Side-chain changes in a minibinder against an AraC effector-binding domain

The target was an AraC effector-binding domain-containing protein from Actinomycetes, or possibly one domain of it, with the sequence: MNAFPESPFGPADRLDLDAVPLAVIRHNGIRLADIQEAFDAGYSAIALTFAGDVLVPTGPALAIYHGDPMDVFDLELGFPVQTPPENPIPTASGRVIVASRLPAGPAVATTLFGSYEELGGAWGGLVERAGAQGLRPGGVWIEIYVSDPSTTPSELRTDLVMPTA

The starting design was a 72-residue minibinder with the sequence: RRETREERERLFKKAIRILKRLKLEPAVSFFLYPLIEDLAKGKMSFEELIELFSKSKNPEVRRFAKAVKEEL

Predicted structure:
Amino acid sequence: MNAFPESPFGPADRLDLDAVPLAVIRHNGIRLADIQEAFDAGYSAIALTFAGDVLVPTGPALAIYHGDPMDVFDLELGFPVQTPPENPIPTASGRVIVASRLPAGPAVATTLFGSYEELGGAWGGLVERAGAQGLRPGGVWIEIYVSDPSTTPSELRTDLVMPTA
Amino acid sequence: RRETREERERLFKKAIRILKRLKLEPAVSFFLYPLIEDLAKGKMSFEELIELFSKSKNPEVRRFAKAVKEEL
């Protein structure tokens, strides 16, 4: 099962991730208070590369959290792309767009249909259901924003993918 | 050449309405949205944005640009 299915995931679907190429902007050592600005700045800069035909997206926008999202974490914001950038692409903010990859290996996934305010609860539920199967978080958290942001909040689809230890 | 705040708000609402109407591929709608927000925030002018979209090799981006131009 791939990370970008058309159909939603069930409550705790197991999958084996491929190292899909990405184009991302990285924010290291940030906290939740910084996240709105990081999201606003990151996706806008990458979106310009798509509109200007510098990069080609192959799937929905995503965020990859490394560490503890409730404390201090590293964040990658971006998209899967056909060909990752060969060299860093400068942006107006002084940040750069770089090549990255989805982590390969085992993961557990679920789908949230609901507002972004529900993400914390959805992650907690996935961790609990994965734990019931003997699976533990690997320390990486992947949010895939399948619906565009103009979608009615109750219909927003966000796929949650948790690489396992 | 930049629009006033009120003009940007009007253009934003119109562009979002068109985005919802056209039912573009979700990945395209998703990356167009933050660029439309940049217009509302004054980070890009309407002329700059539409010129970029009209030249895109992505036919859905060009279709969006055409629809927005036709309503203005």

The site comprised a target helix bearing Ser44, Ala47, Leu48, Phe50 and Ala51, loops bearing Asp53, Pro57 and Phe79, and a strand and loop running from Tyr145 to Ser150. The binder laid its second helix across this largely nonpolar surface, with the first and third helices at the margins. All structures and binding outcomes described here were computed rather than measured. Each round altered the best design so far, called the template, and was judged against it.

Round 1 introduced p.Lys57Arg in a binder loop, where the lysine rested against target Asp53 and formed a backbone hydrogen bond with it. The variant was predicted to bind more weakly. It could not be placed reliably on the target, so no contacts explain why a change that preserved the positive charge was unfavorable.

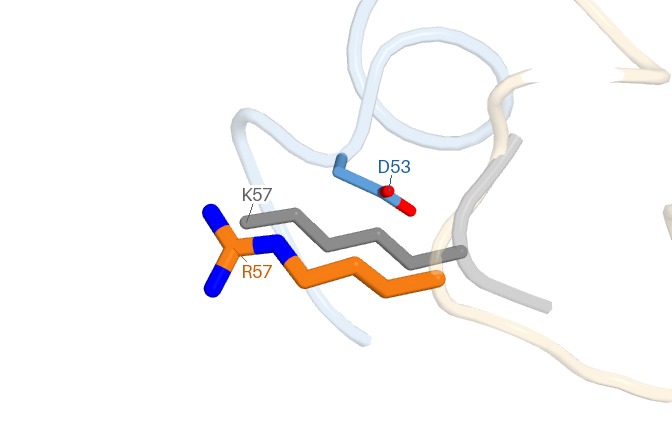
Binder change p.Lys57Arg beside target Asp53, with the old side chain in gray, the new one in orange and the target residue in blue. Each close-up shows one of several predicted models, with close polar atoms joined by dashes; the description keeps to bonds found in a majority of the models.

In round 2, p.Phe31Ile replaced a second-helix ring that sat among target Ala47, Phe50, Ala51, Pro57 and Phe79. Weaker binding was predicted, and the template was retained. No dependable model of the complex emerged, although a shorter, branched side chain would plausibly fill this hydrophobic patch less well than a flat ring.

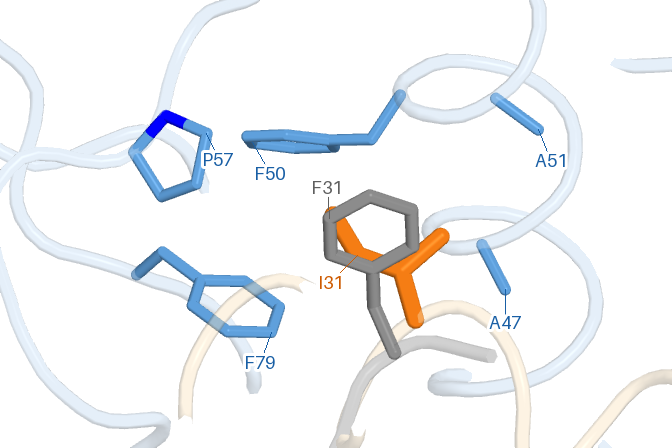
Binder change p.Phe31Ile among target Ala47, Phe50, Ala51, Pro57 and Phe79.

Round 3 tested p.Phe31Tyr, adding a hydroxyl to the same ring in the same patch. This design was predicted to bind far more tightly and became the template. Tyr31 touched the same target residues as phenylalanine had, with no hydrogen bond identified, so the contacts do not account for the gain. The hydroxyl may have improved the fit or suited a partly exposed edge of the patch.

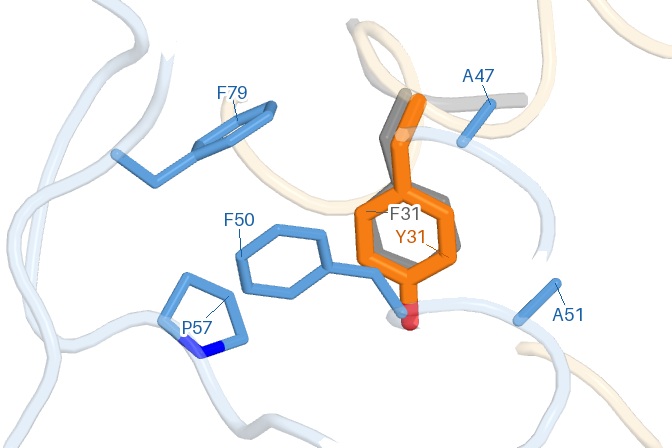
Binder change p.Phe31Tyr among target Ala47, Phe50, Ala51, Pro57 and Phe79.

Round 4 made p.Ala27Ser early in the second helix, where the alanine now lay against target Pro57 and Phe79. The prediction was for weaker binding. Ser27 only grazed target Pro57 and Gly59; elsewhere, binder Pro34 met target Ser44, and binder Ser56 lost its hydrogen bond to target Asp53. A polar hydroxyl probably suited this nonpolar spot less well than a bare methyl group.

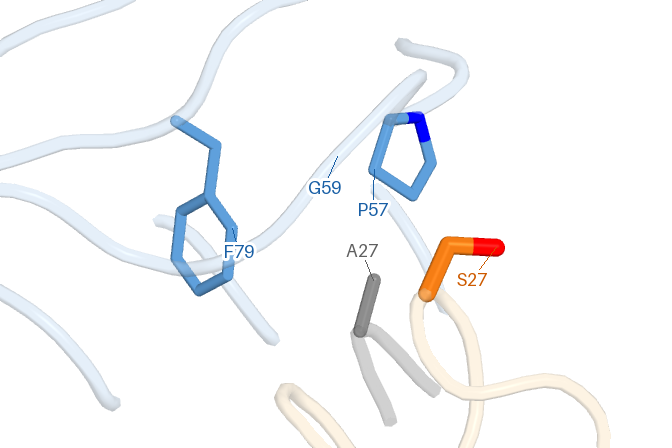
Binder change p.Ala27Ser near target Pro57, Gly59 and Phe79.

The change in round 5, p.Ser29Ala, affected a second-helix serine in contact with target Asp148. The variant was predicted to bind more tightly and was carried forward. Ala29 maintained that contact, while binder Phe53 drew away from target Ala51. The serine had shown no hydrogen bond to the target, so alanine may have stabilized the helix at little cost to the interface.

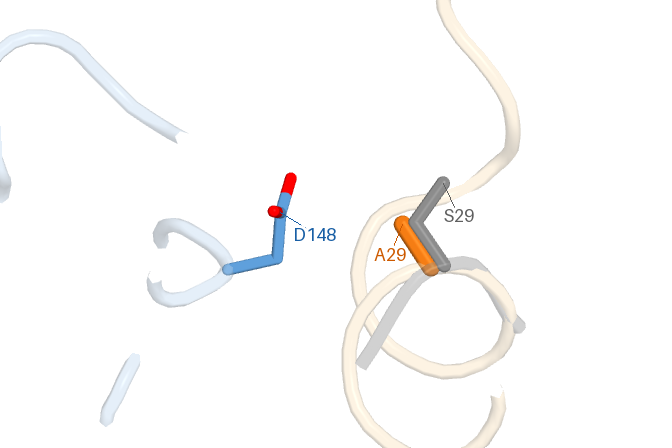
Binder change p.Ser29Ala beside target Asp148.

Round 6 applied p.Ala27Ser to the new template, in which the alanine still touched target Pro57 and Phe79. Once more the design was predicted to bind more weakly. The serine merely brushed target Gly59, Pro60 and Phe79, binder Tyr31 lost contact with target Phe79, and binder Phe53 regained target Ala51. Agreement across two templates strengthened the inference that this position favored nonpolar packing.

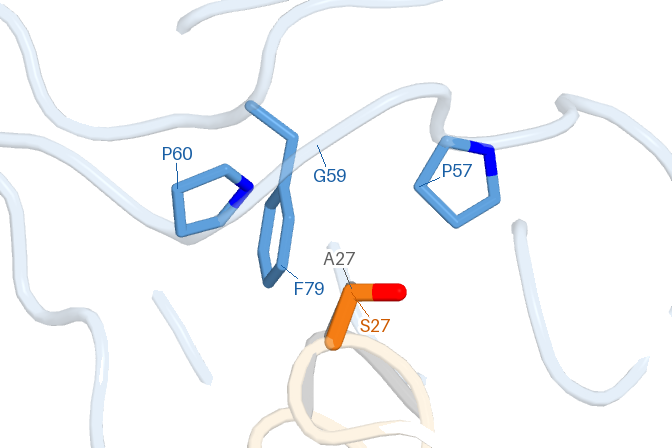
Binder change p.Ala27Ser near target Pro57, Gly59, Pro60 and Phe79.

In round 7, p.Tyr31Arg replaced the ring lying against target Ala47, Phe50, Ala51, Pro57 and Phe79. Predicted binding was far weaker. The variant had no reliable position on the target, but the likely difficulty was that a flexible, charged side chain is costly to bury among hydrophobic residues.

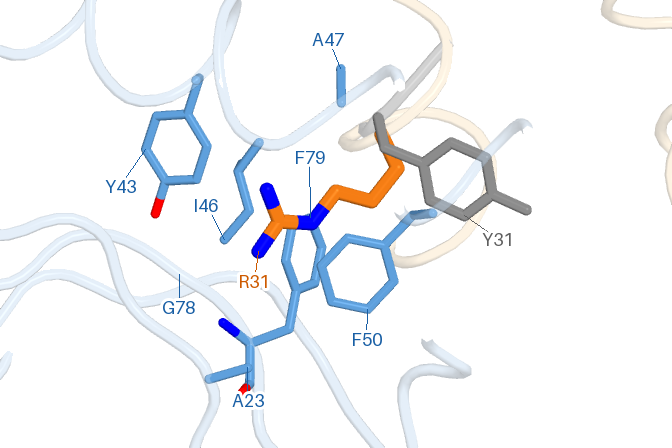
Binder change p.Tyr31Arg, laid onto the template's pose, with target residues including Tyr43, Ile46, Ala47, Phe50 and Phe79.

Round 8 moved to the first helix with p.Lys20Ser, at a lysine that leaned on target Ser150. This variant was predicted to bind more weakly. Ser20 made only marginal contact with that residue, which suggests that the length of lysine was needed to reach the target loop.

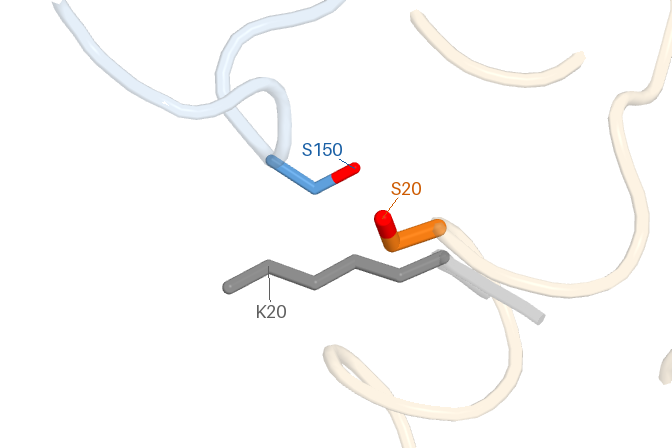
Binder change p.Lys20Ser beside target Ser150.

Round 9 combined p.Pro26Trp + p.Met44Phe. The proline, early in the second helix, lightly touched target Val146 and Asp148, and the loop methionine rested on target Leu48. The pair was predicted to bind far more weakly. No trustworthy arrangement of the complex was obtained; either bulky ring might have crowded the interface, and their effects could not be separated.

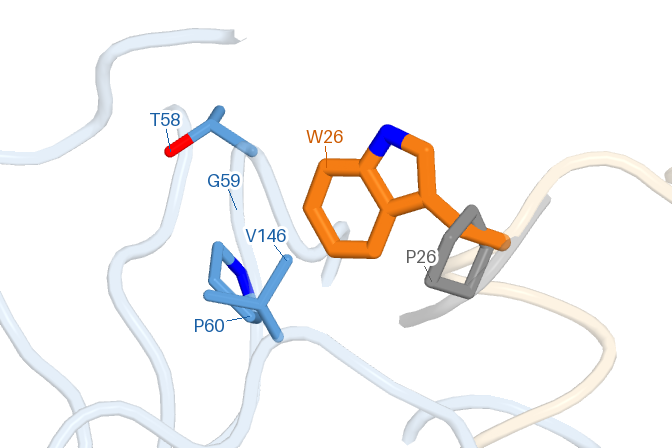
Binder change p.Pro26Trp near target Thr58, Gly59, Pro60 and Val146.

Round 10 introduced p.Phe30Tyr in the second helix, where the phenylalanine was surrounded by target Tyr43, Ala61, Phe79, Tyr145, Asp148 and Pro149. Binding was predicted to weaken greatly. Tyr30 kept only the contact with target Asp148, and binder Ala27 and Tyr31 both lost target Phe79, although binder Phe53 regained target Ala51. This pocket may have offered neither room nor a partner for a hydroxyl, in contrast to the surroundings of binder position 31.

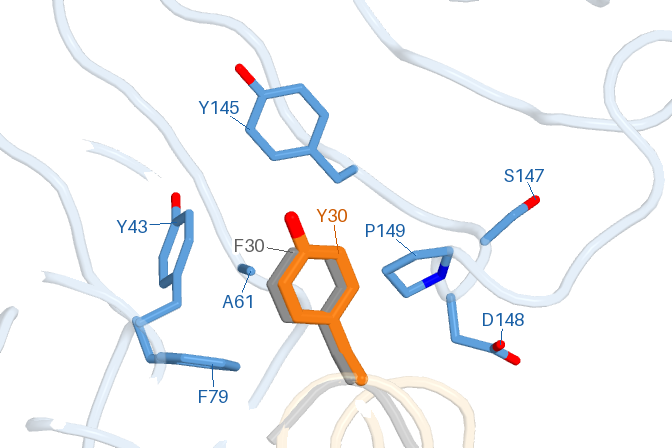
Binder change p.Phe30Tyr among target Tyr43, Ala61, Phe79, Tyr145, Ser147, Asp148 and Pro149.

In round 11, p.Phe30Tyr + p.Met44Ile altered both that phenylalanine and the methionine on target Leu48. This design, too, was predicted to bind far more weakly. Here Tyr30 retained the contacts of phenylalanine, while Ile44 had no stable partner. Binder Ala27 gained target Gly59 and binder Phe53 gained target Ala51, but binder Ala27 and Tyr31 again lost target Phe79. Since p.Phe30Tyr alone had sufficed for a large loss, the tyrosine probably disturbed neighboring packing even when it stayed in the pocket.

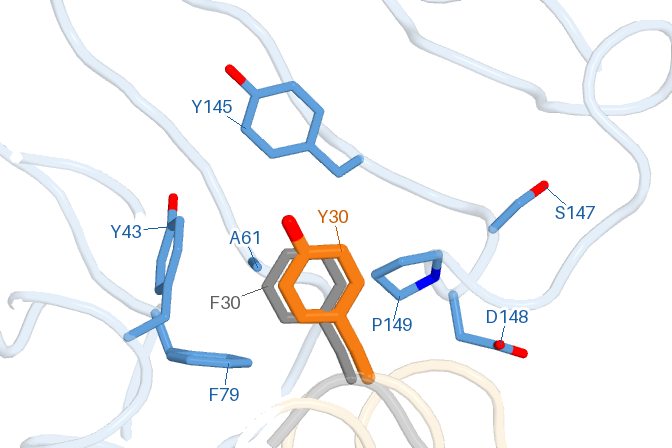
Binder change p.Phe30Tyr in round 11, with target Tyr43, Ala61, Phe79, Tyr145, Ser147, Asp148 and Pro149.

Round 12 tested p.Tyr31Val at the ring spanning target Ala47, Phe50, Ala51, Pro57 and Phe79. The result was much weaker predicted binding. Valine reached target Ala47, Phe50 and Phe79 but not Ala51 or Pro57, and binder Phe30 lost target Phe79. As inferred for isoleucine, a small branched side chain seemed unable to replace the ring.

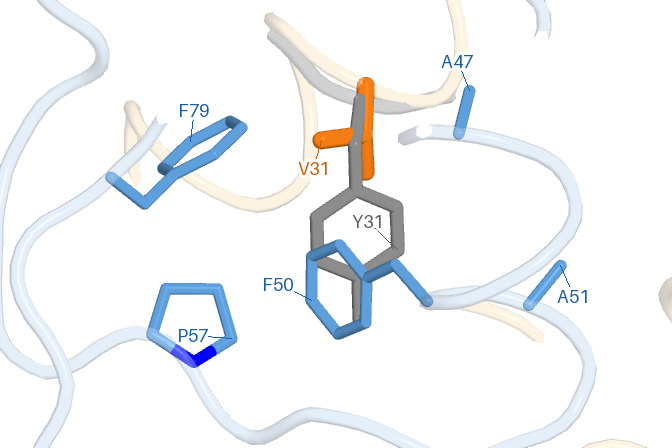
Binder change p.Tyr31Val among target Ala47, Phe50, Ala51, Pro57 and Phe79.

With p.Tyr31Phe, round 13 returned the starting residue to the same patch. The variant was predicted to bind far more weakly, mirroring round 3. Phe31 kept the tyrosine's contacts except target Phe79, and binder Ala27 lost target Pro57 and Phe79. Binder Phe53 regained target Ala51, and binder Glu37 moved away from the like charge of target Asp40, evidently without compensating. The comparison isolated the hydroxyl as important, perhaps through its influence on how the helix was seated.

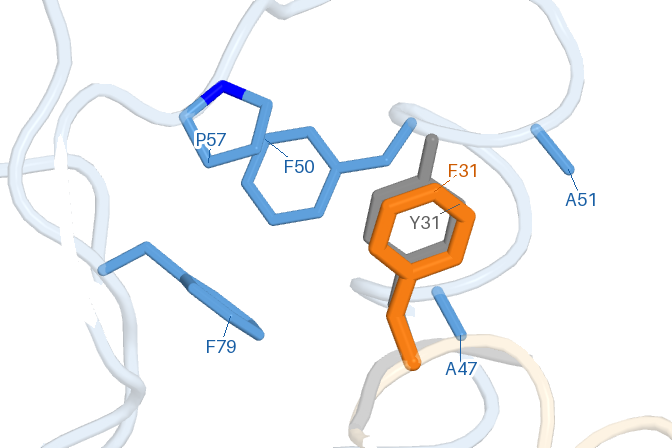
Binder change p.Tyr31Phe among target Ala47, Phe50, Ala51, Pro57 and Phe79.

Round 14 made p.Tyr31Ile + p.Leu52Tyr, changing the same tyrosine and a third-helix leucine that touched target Ala51. Far weaker binding was predicted. Ile31 met target Ala47, Phe50, Ala51 and Phe79 but not Pro57, whereas Tyr52 lay against target Leu48, Ala51 and Gly52 and hydrogen-bonded to the Leu48 backbone. Earlier rounds made removal of Tyr31 the likelier cause, but p.Leu52Tyr was not examined alone.

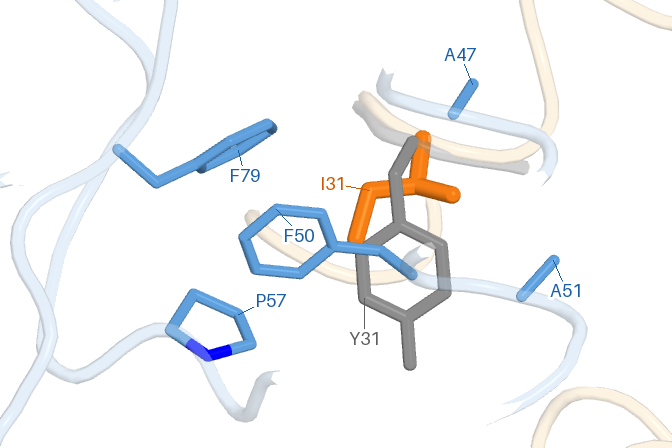
Binder change p.Tyr31Ile among target Ala47, Phe50, Ala51, Pro57 and Phe79.

Round 15 introduced p.Leu11Ile + p.Pro34Val. The first-helix leucine had no persistent target contact, while the second-helix proline sat against target Tyr43 and Ala47. The design was predicted to bind more tightly, and both changes entered the template. Ile11 remained off the interface, and Val34 kept the proline's partners. Binder Lys20 gained a hydrogen bond to the backbone of target Ser150, binder Lys41 formed a salt bridge with target Asp40, and binder Phe53 returned to target Ala51. Binder Tyr31 lost target Pro57 and Phe79, so those contacts alone were unlikely to explain its value. Replacing proline, which interrupts backbone hydrogen bonding, may have let the helix settle differently, but neither change could be credited separately.

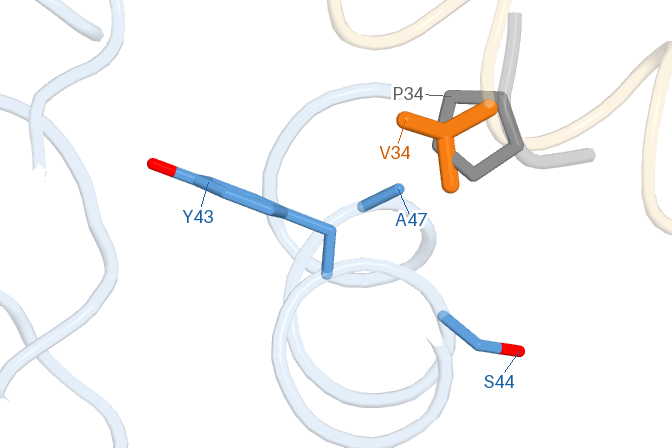
Binder change p.Pro34Val near target Tyr43, Ser44 and Ala47.

In round 16, p.Leu72Ile altered the binder's C-terminal residue, which had no lasting contact with the target. Predicted binding was essentially unchanged, and the template was kept. Isoleucine likewise found no steady partner, consistent with a conservative exchange outside the interface.

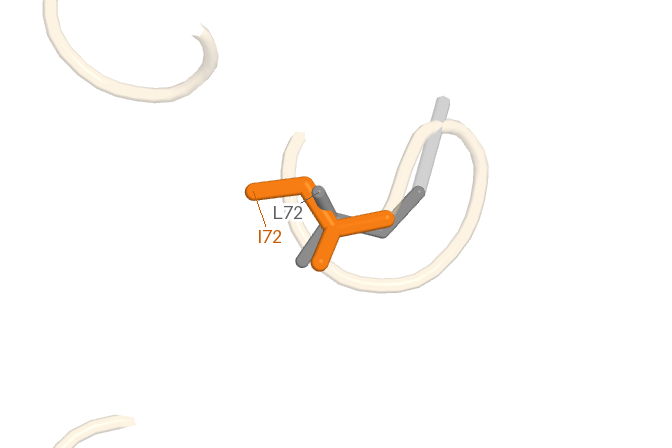
Binder change p.Leu72Ile, with no target residue close enough to be drawn.

Round 17 tested p.Met44Ile alone, at the loop methionine lying on target Leu48. The variant was predicted to bind about as tightly as the template and was not adopted. Ile44 only skimmed target Leu48, suggesting that close packing here contributed little. Although the template differed, this also supported p.Phe30Tyr as the main liability in round 11.

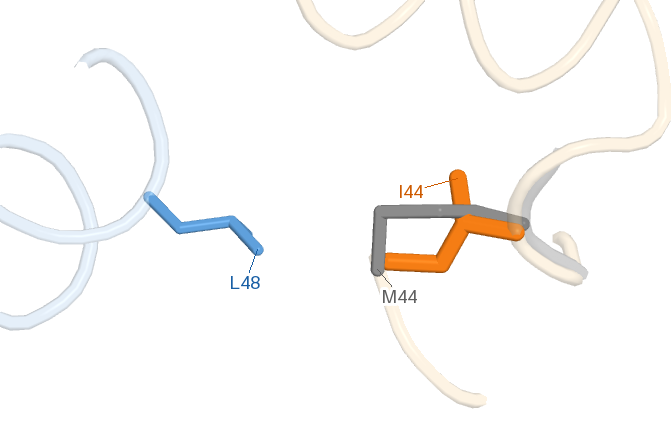
Binder change p.Met44Ile beside target Leu48.

The best design overall was that of round 15, carrying p.Leu11Ile + p.Ser29Ala + p.Phe31Tyr + p.Pro34Val. It was predicted to bind far more tightly than the starting design, and its interface was modelled with confidence.

Its sequence was: RRETREERERIFKKAIRILKRLKLEPAVAFYLYVLIEDLAKGKMSFEELIELFSKSKNPEVRRFAKAVKEEL

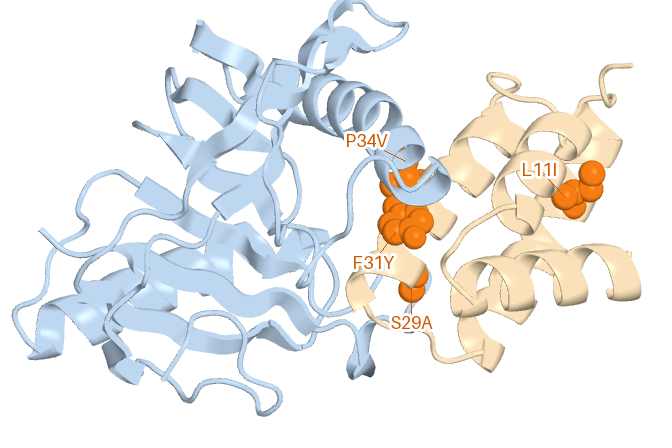
The whole final complex, with the target in pale blue, the binder in pale orange and the side chains that differ from the start as orange spheres.

Taken together, the predictions favored a binder helix with two adjacent aromatic residues of distinct kinds. Position 30 did best as phenylalanine, without a hydroxyl, in the pocket formed by target Tyr43, Ala61, Phe79, Tyr145, Asp148 and Pro149. Position 31 did best as tyrosine, against target Ala47, Phe50 and Ala51. Around them, the favored residues were small and nonpolar: alanine at binder positions 27 and 29, and valine at 34, although the last was tested only together with Ile11.

At the rim, the predictions preferred the long binder Lys20 to serine for reaching target Ser150. The best model also paired binder Asp38 with target Ser44, binder Lys41 with target Asp40, and binder Ser56 and Lys57 with target Asp53, though of these only Lys57 was varied. Isoleucine was tolerated without benefit at binder positions 44 and 72. The predictions argued against tyrosine at binder position 30, against phenylalanine, branched aliphatic residues or arginine at 31, against serine at 27 and arginine at 57, and against bulky rings introduced together at 26 and 44.